# A nanobody against an HPF/RaiA family protein

A leucine on a helix lay at the heart of this site, with several binder side chains gathered around it. It belonged to our target, an HPF/RaiA family ribosome-associated protein from Actinomycetes. Every structure and outcome here was predicted by a model, and none was measured in an experiment.

The target sequence: MSGTEIGPTGTLEERLRLGVGFAAADRLRVLGALSALAPHLSGWEHDQVDLEVSLKDTGGTDQKVTLQAWLAGRAHLVATSHERDLDHALADVRKDLIRQIEGERSRREPRERRKTRKRTT

The starting nanobody: QVQLVETGGGLVQPGGSLKLSCAASGSISNFNAMGWYRQAPGKQRELVATMTEGIGGSSEDSVKGRFTISRDNAKNTVYLQMNSLKPEDTAVYYCNAYDSSNFNGQYWGQGTQVTVSS

Predicted structure:
């Protein structure tokens, strides 16, 4: 483990905000569901990352989970899911955001060119 | 079918200690997050401590320095060491675990009562 004082999982824990639709009691659930996102944030310092997850129309026919990311040097990233099962919706937005993060990185800097060995799962 | 079973609750005097355990039974996925919530009468359930894969253990500010979470991954068991207990720690303590790999998500135990009273 290389020696920065803020690792990727520490960044997720500190910079993820629960927005509308999620209560403080949902925090373990949300962190558990989104934890695989953490290694993909390693390209940014702690203060360069802001994340928010929110939930509209809880339990209704238009239920939507939105995961947003503001990463320094990147356009605003947004992932949404209408899955009725909240845990599936959280997994969807996690996977979508990871794909957006890694897809844009691959386009700008073709694979394995410049020391981005810490991509994960 | 996974079940979470809490043990270690009870009656203790202020300043005392308890250690809560939460063991998972049944056919088990690896939980990527486990932790403890508590609920006092008439209050909302609140997070106490979490153990998250890749992060380690963390305690909420109201119990930081007094409560320590730990985990035995081989047994799928999480512990909460509770020291310097105060009457305001009186609550039902619930184990909570999350398994992102199977999309069933969240599991809860039945709770164990902790009472801090002289």
């Amino acid at each position: 483990m290389s020696g920065t004082e803020i690792g990727p999982t520490g960044t997720l824990e500190e910079r993820l905000r629960l927005g509308v639709g999620f209560a403080a009691a949902d925090r373990l659930r949300v962190l558990g569901a989104l934890s695989a996102l953490a290694p993909h944030l390693s390209g940014w310092e702690h203060d360069q990352v802001d994340l928010e997850v929110s939930l509209k129309d809880t339990g209704g026919t238009d239920q939507k989970v939105t995961l947003q990311a503001w990463l320094a040097g990147r356009a605003h990233l947004v992932a949404t899911s209408h899955e009725r099962d909240l845990d599936h919706a959280l997994a969807d937005v996690r996977k979508d955001l990871i794909r957006q993060i890694e897809g844009e990185r691959s386009r700008r800097e073709p694979r394995e060119r410049r020391k981005t060995r810490k991509r994960t799962t | 079918q996974v079940q979470l079973v809490e043990t270690g609750g009870g009656l203790v005097q202020p300043g005392g200690s308890l250690k809560l355990s939460c063991a998972a039974s049944g056919s088990i996925s690896n939980f990527n997050a486990m932790g403890w919530y508590r609920q006092a009468p008439g209050k909302q359930r609140e997070l106490v401590a979490t153990m998250t894969e890749g992060i380690g253990g963390s305690s909420e500010d109201s119990v930081k320095g007094r409560f320590t979470i730990s985990r035995d991954n081989a047994k799928n068991t999480v512990y909460l060491q509770m020291n310097s207990l105060k009457p305001e720690d009186t609550a039902v303590y619930y184990c909570n675990a999350y398994d992102s790999s199977n999309f069933n998500g969240q599991y809860w135990g039945q709770g164990t009562q902790v009472t801090v009273s002289s």

Numbering runs sequentially along each chain, without an antibody scheme. That leucine was target L28, and binder A33, Y37, T50 and N96 all touched it. In CDR1, binder N32 hydrogen-bonded to target S35 and the backbone of target G32. In CDR2, binder I55 and S58 met target E13. In CDR3, binder Y98 lay against target R29, G32 and A33 and hydrogen-bonded to target D87.

Each variant carried a pair of binder edits, and we will compare it with the parent sequence, meaning the best design up to that point.

## 1. T52V and I55V

We begin in CDR2, where T52V and I55V raised the predicted affinity. Binder T52 had only grazed target S35, whereas valine rested against target L31, and the pose shifted. Position 55 stayed on target E13. Trading a hydroxyl for a methyl plausibly suited the neighboring leucine, though either edit could have contributed. Both were carried forward.

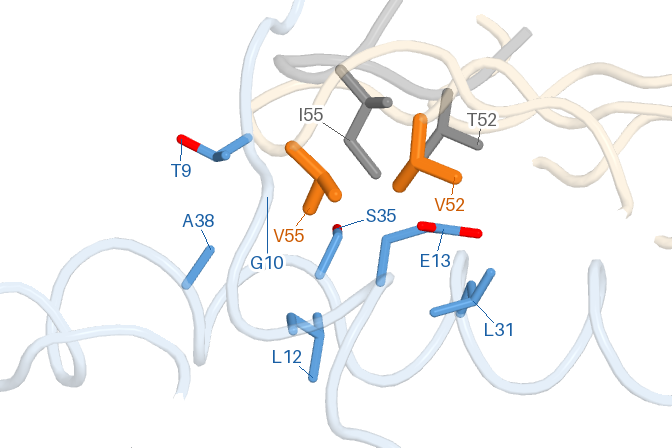
T52V and I55V near target E13, L31 and S35, with old side chains gray, new ones orange and target residues blue. Here and below, any dashes link polar atoms that lie close in one sampled model; a bond that most other predictions lack is treated as absent in the text.

## 2. G57A and Q106N

With G57A and Q106N, the nanobody was expected to be a stronger binder, and this became the parent sequence. Position 57 had no lasting target contact before or after, and the shorter amide at 106 still lay against target R29. Binder Y37 gained a hydrogen bond to the backbone of target R27, so the benefit may have been indirect.

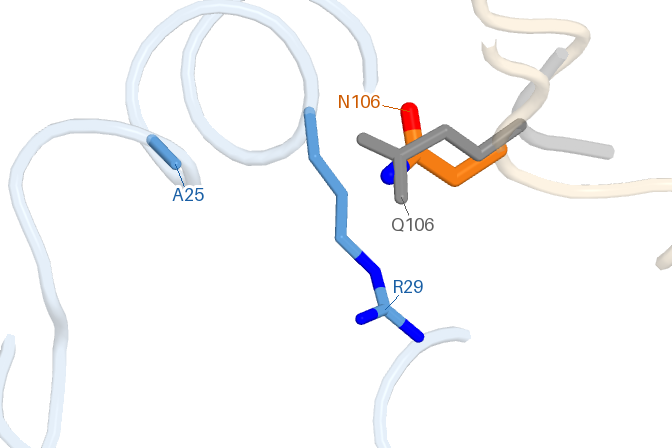
Q106N beside target A25 and R29.

## 3. F103S and N106W

Predicted affinity was far lower with F103S and N106W. In the parent sequence, binder F103 leaned on target H88 and binder N106 on target R29, but the variant could not be placed reliably. Removing one aromatic ring may have cost packing, while adding a larger one may have crowded CDR3.

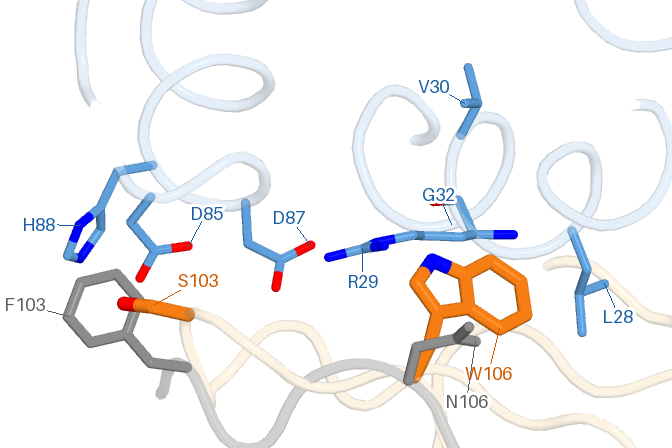
F103S and N106W laid onto the parent's pose, near target R29, D87 and H88.

## 4. A33Y and V52I

Next came A33Y and V52I, expected to give a much weaker binder. Binder A33 had fitted against target L28, and binder V52 against target L31. No convincing pose emerged afterward. Both edits added bulk where small side chains already reached the helix, so crowding seemed a reasonable explanation.

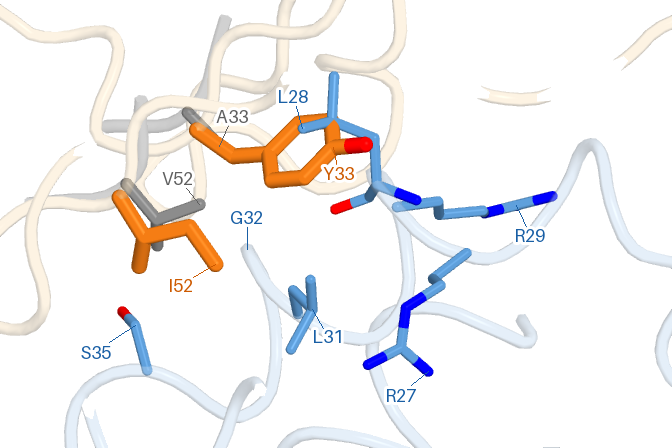
A33Y and V52I superimposed on the parent's pose, beside target L28 and L31.

## 5. S58Y and N106S

S58Y with N106S lowered the predicted affinity sharply. Binder S58 had hydrogen-bonded to target E13; tyrosine kept the touch but lost the bond. Serine at 106 still met target R29. Tyrosine carries its hydroxyl much farther out than serine, perhaps too far for this carboxylate, although that edit was not tried alone.

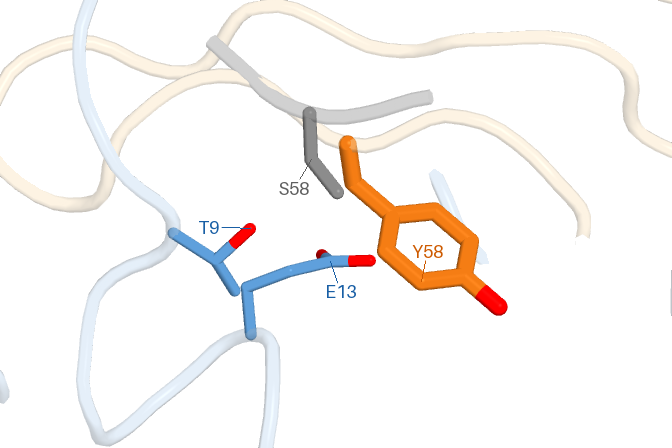
S58Y with target T9 and E13.

## 6. V52H and G54V

The variant carrying V52H and G54V was expected to be a far weaker binder. Binder V52 had sat against target L31, with binder G54 just brushing target A38, and the new pose was uncertain. A polar ring may have suited the leucine poorly, or branched valine may have strained the loop where glycine had been.

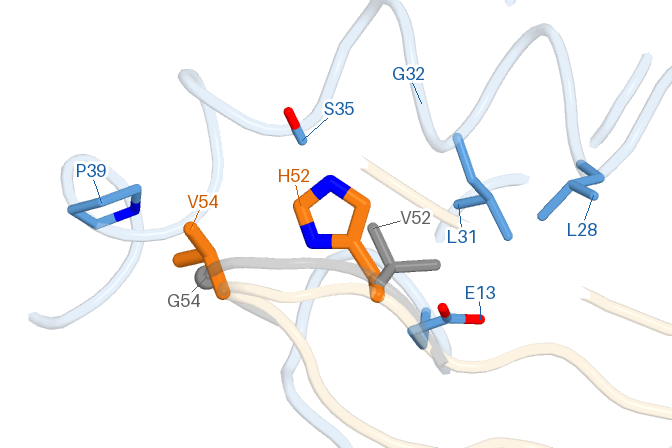
V52H and G54V among target L31, S35 and P39.

## 7. N96V and N106W

Replacing two CDR3 asparagines, through N96V and N106W, left predicted affinity much lower. They had touched target L28 and R29, respectively. You might expect valine to suit a leucine neighbor, but the variant had no dependable pose, so its contacts could not tell us which edit did the harm.

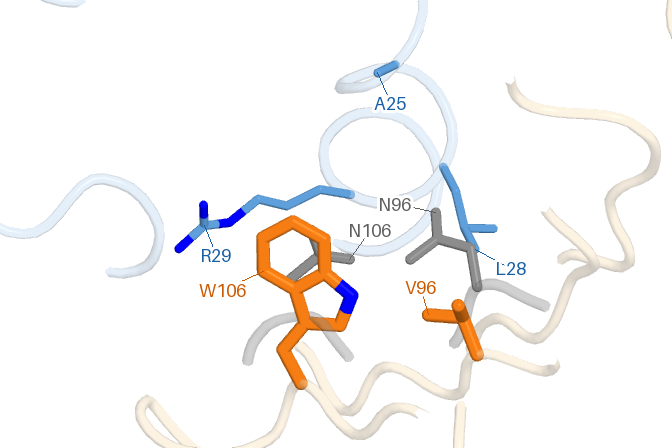
N96V and N106W near target A25, L28 and R29.

## 8. Y98F and N106D

Y98F and N106D brought a large drop in predicted affinity. Phenylalanine kept the ring's contacts with target R29, G32, A33 and D87, but the hydrogen bond to D87 disappeared and the pose moved. Binder D106 stayed against target R29, and binder F103 gained contact with target D85. The missing hydroxyl was a natural suspect, though the new charge could also have mattered.

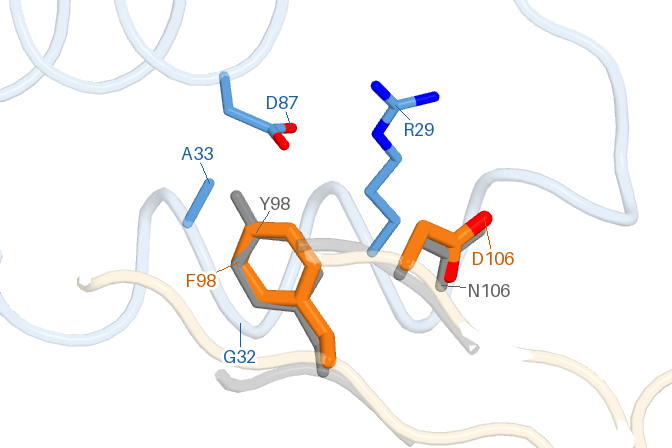
Y98F and N106D with target R29, G32, A33 and D87.

## 9. N32Y and N106Q

A much weaker binder was predicted for N32Y with N106Q. Binder N32 had hydrogen-bonded to target G32 and S35, and binder N106 had touched target R29; the variant's placement was unresolved. A bulky ring probably could not reproduce the small amide's bonds. The return to glutamine also undid part of variant 2.

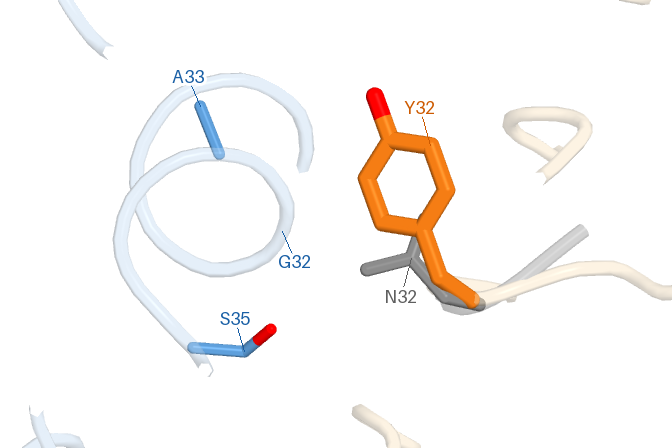
N32Y beside target G32, A33 and S35.

## 10. A57L and Y98T

With A57L and Y98T, predicted affinity fell steeply, and no trustworthy pose remained. Binder A57 had made no persistent contact, whereas binder Y98 had bridged target R29 and D87. Threonine retained a hydroxyl but presumably lacked the reach and broad face of the ring. What leucine contributed was unclear.

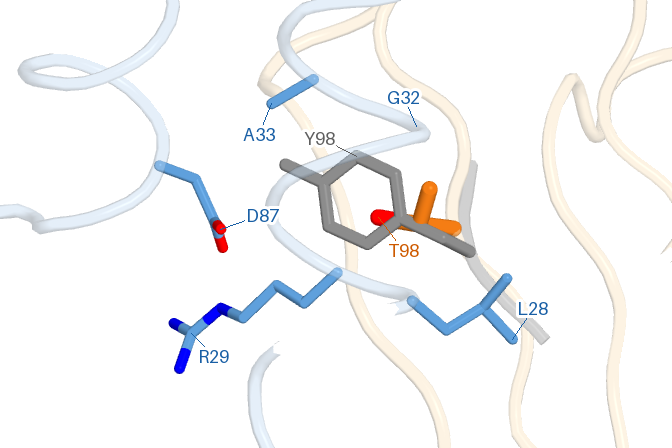
Y98T near target R29, G32 and D87.

## 11. V52F and V55L

V52F and V55L were expected to make a weaker binder. Phenylalanine kept target L31 and also reached target E13, while position 55 left target E13 and S35 for T9. Binder T50 gained a hydrogen bond to target E13 but left target L28, and binder Y37 lost its bonds to the target backbone at A24 and R27. The larger side chains apparently bought peripheral contacts at the center's expense.

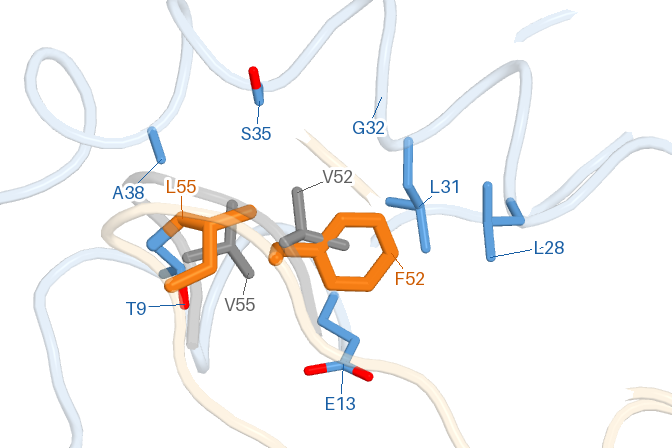
V52F and V55L among target T9, E13, L31 and S35.

## 12. N32V and A97L

Predicted affinity was far lower after N32V and A97L. Valine touched target G32, but its side chain could not make asparagine's hydrogen bonds to that backbone or to target S35. Position 97 only skimmed target L28 either way, and binder Y37 lost its bond to the backbone of target A24. As in variant 9, the amide at binder position 32 looked valuable.

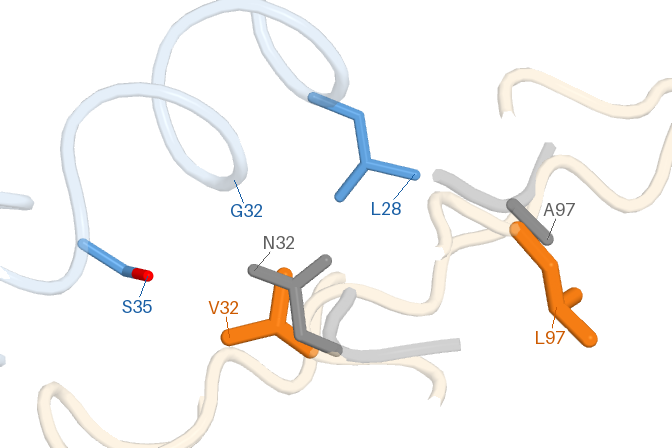
N32V and A97L with target L28, G32 and S35.

## 13. M34V and G54Y

Predicted affinity was higher after M34V and G54Y, and both entered the parent sequence. Binder G54 had scarcely reached target A38; tyrosine now lay across target S35, A36 and P39. Position 34 remained marginal to target L28. Binder Y37 lost its backbone bond to target A24, and binder V55 left target S35. The ring's new packing plausibly outweighed those losses, although M34V may have helped from within the fold.

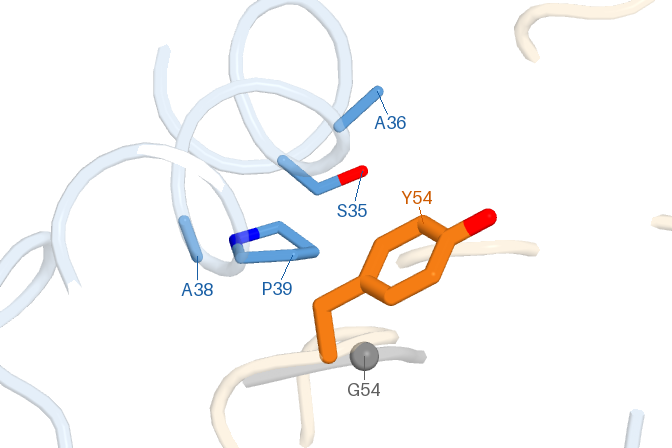
G54Y beside target S35, A36, A38 and P39.

## 14. G56L and Y98N

G56L with Y98N was expected to be a much weaker binder, and its pose could not be settled. Binder G56 had held no stable target contact, while binder Y98 had supplied ring packing and the bond to target D87. Asparagine was probably too short to do both jobs, and losing glycine may also have disturbed CDR2.

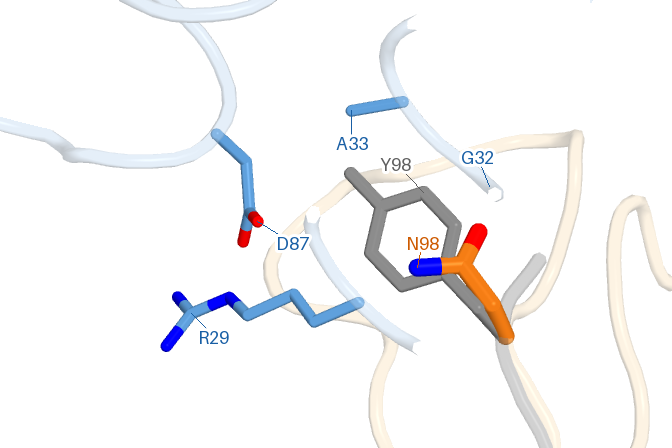
Y98N laid onto the parent's pose, near target R29, G32, A33 and D87.

## 15. T50L and N106W

T50L and N106W gave much lower predicted affinity. Position 50 moved from target L28 to E13, while tryptophan at 106 touched target L28 as well as R29. Binder Y37 lost its bond to the backbone of target R27. Extra hydrophobic bulk seemed to disrupt the arrangement around the central leucine.

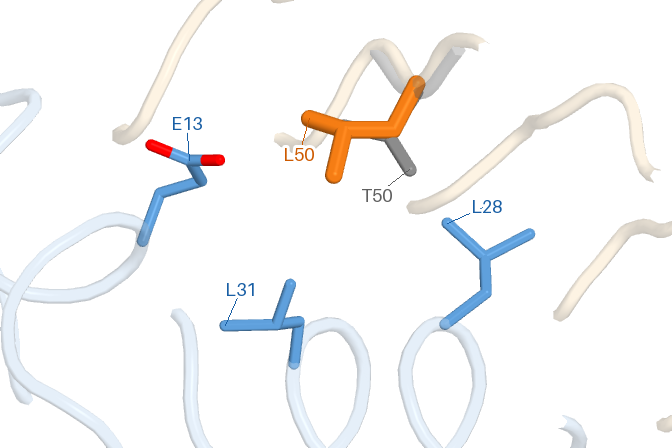
T50L with target E13, L28 and L31.

## 16. Y54R and N96Y

For Y54R with N96Y, the prediction was a far weaker binder. Arginine kept target S35 and A36 but lost P39, whose ring can pack well against an aromatic face. Position 96 added target R29 to its contact with L28, yet binder Y37 lost its backbone bond to target R27. Either lost packing or central crowding could have been responsible.

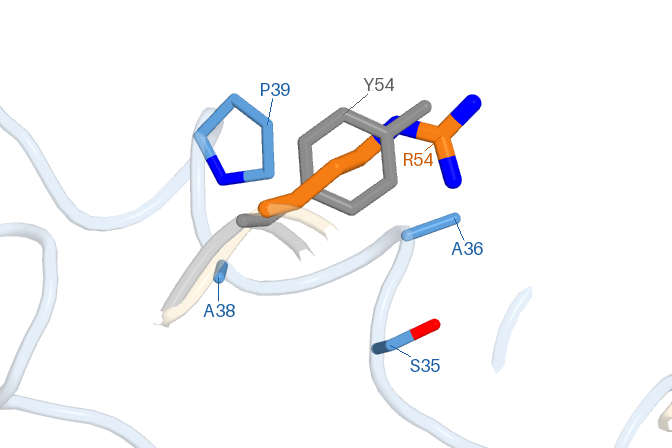
Y54R near target S35, A36 and P39.

## 17. Y54T and N106S

Y54T and N106S lowered the predicted affinity. Threonine retained target P39 and hydrogen-bonded to the backbone of target S35, but no longer covered target A36. Serine at 106 let go of target R29. The new bond evidently did not repay the surface that the smaller side chains gave up.

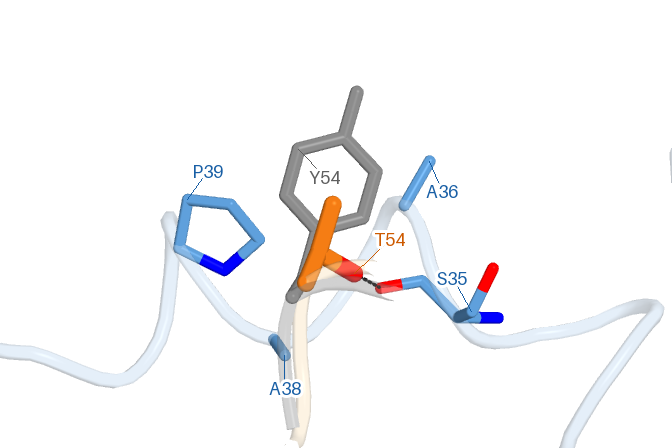
Y54T beside target S35, A36 and P39.

## 18. V34T and V52E

With V34T and V52E, the nanobody was expected to be a much weaker binder. Binder V34 had hardly met target L28, whereas binder V52 had pressed against target L31. The variant lacked a reliable pose. Burying a carboxylate beside leucine, with acidic target E13 nearby, may have been costly, as may a polar group at 34.

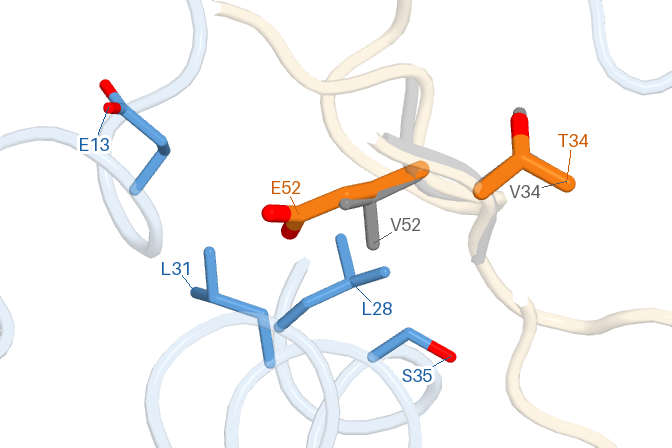
V34T and V52E superimposed on the parent's pose, near target E13, L28 and L31.

## 19. V52T and N104D

Predicted affinity went down with V52T and N104D. Position 52 left target L31 for E13, the pose shifted, and binder V55 lost contact with target L12. Position 104 only grazed target D87 in either form. This echoed variant 1 in suggesting that valine suited target L31, though repulsion between the aspartates remained possible.

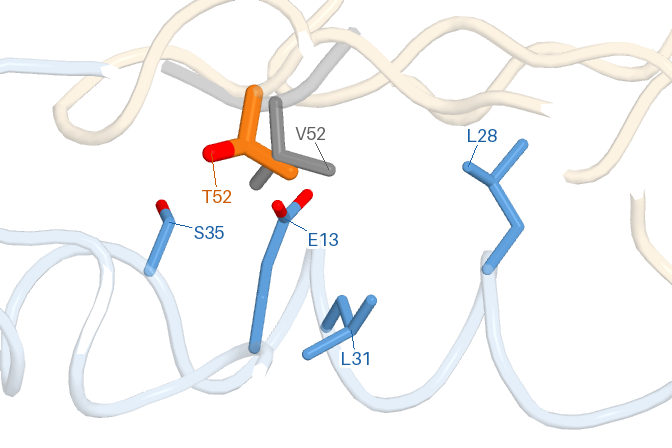
V52T with target E13, L28, L31 and S35.

## What this target wants from a binder

The best design was variant 13, carrying M34V, T52V, G54Y, I55V, G57A and Q106N. Its predicted affinity was far higher than the starting nanobody's, and its interface was modelled with confidence.

The final sequence: QVQLVETGGGLVQPGGSLKLSCAASGSISNFNAVGWYRQAPGKQRELVATMVEYVGASSEDSVKGRFTISRDNAKNTVYLQMNSLKPEDTAVYYCNAYDSSNFNGNYWGQGTQVTVSS

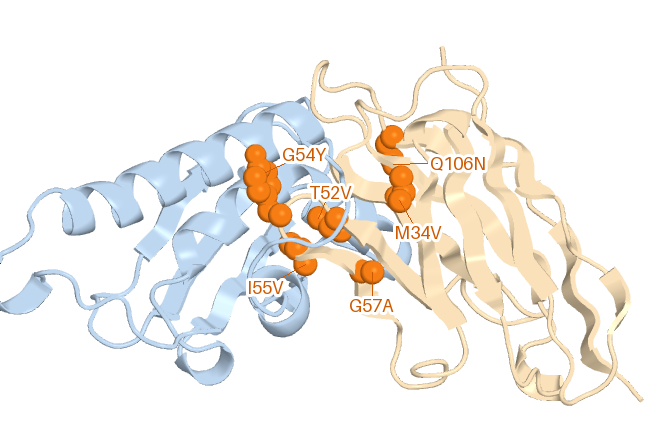
The final complex, with the target pale blue, the binder pale orange and side chains that differ from the start as orange spheres.

So what should we take away? Because edits came in pairs, each preference remained an inference. At the center, the predictions favored keeping modest side chains at binder A33, T50 and N96 around target L28, with framework Y37 hydrogen-bonding to the target backbone. They also favored well-placed polar groups: the amide of binder N32 for target G32 and S35, the short hydroxyl of binder S58 for target E13, and both ring and hydroxyl of binder Y98 between target R29 and D87.

Around that core, the predictions favored a compact nonpolar valine at binder position 52 against target L31, and an aromatic ring at 54 across target S35, A36 and P39. Binder V55, F103 and N106 completed the edges at target L12, H88 and R29, respectively. They argued against added bulk around target L28, large or polar residues at binder position 52, tryptophan at 106, and giving up the hydrogen bonds of binder N32, S58 or Y98.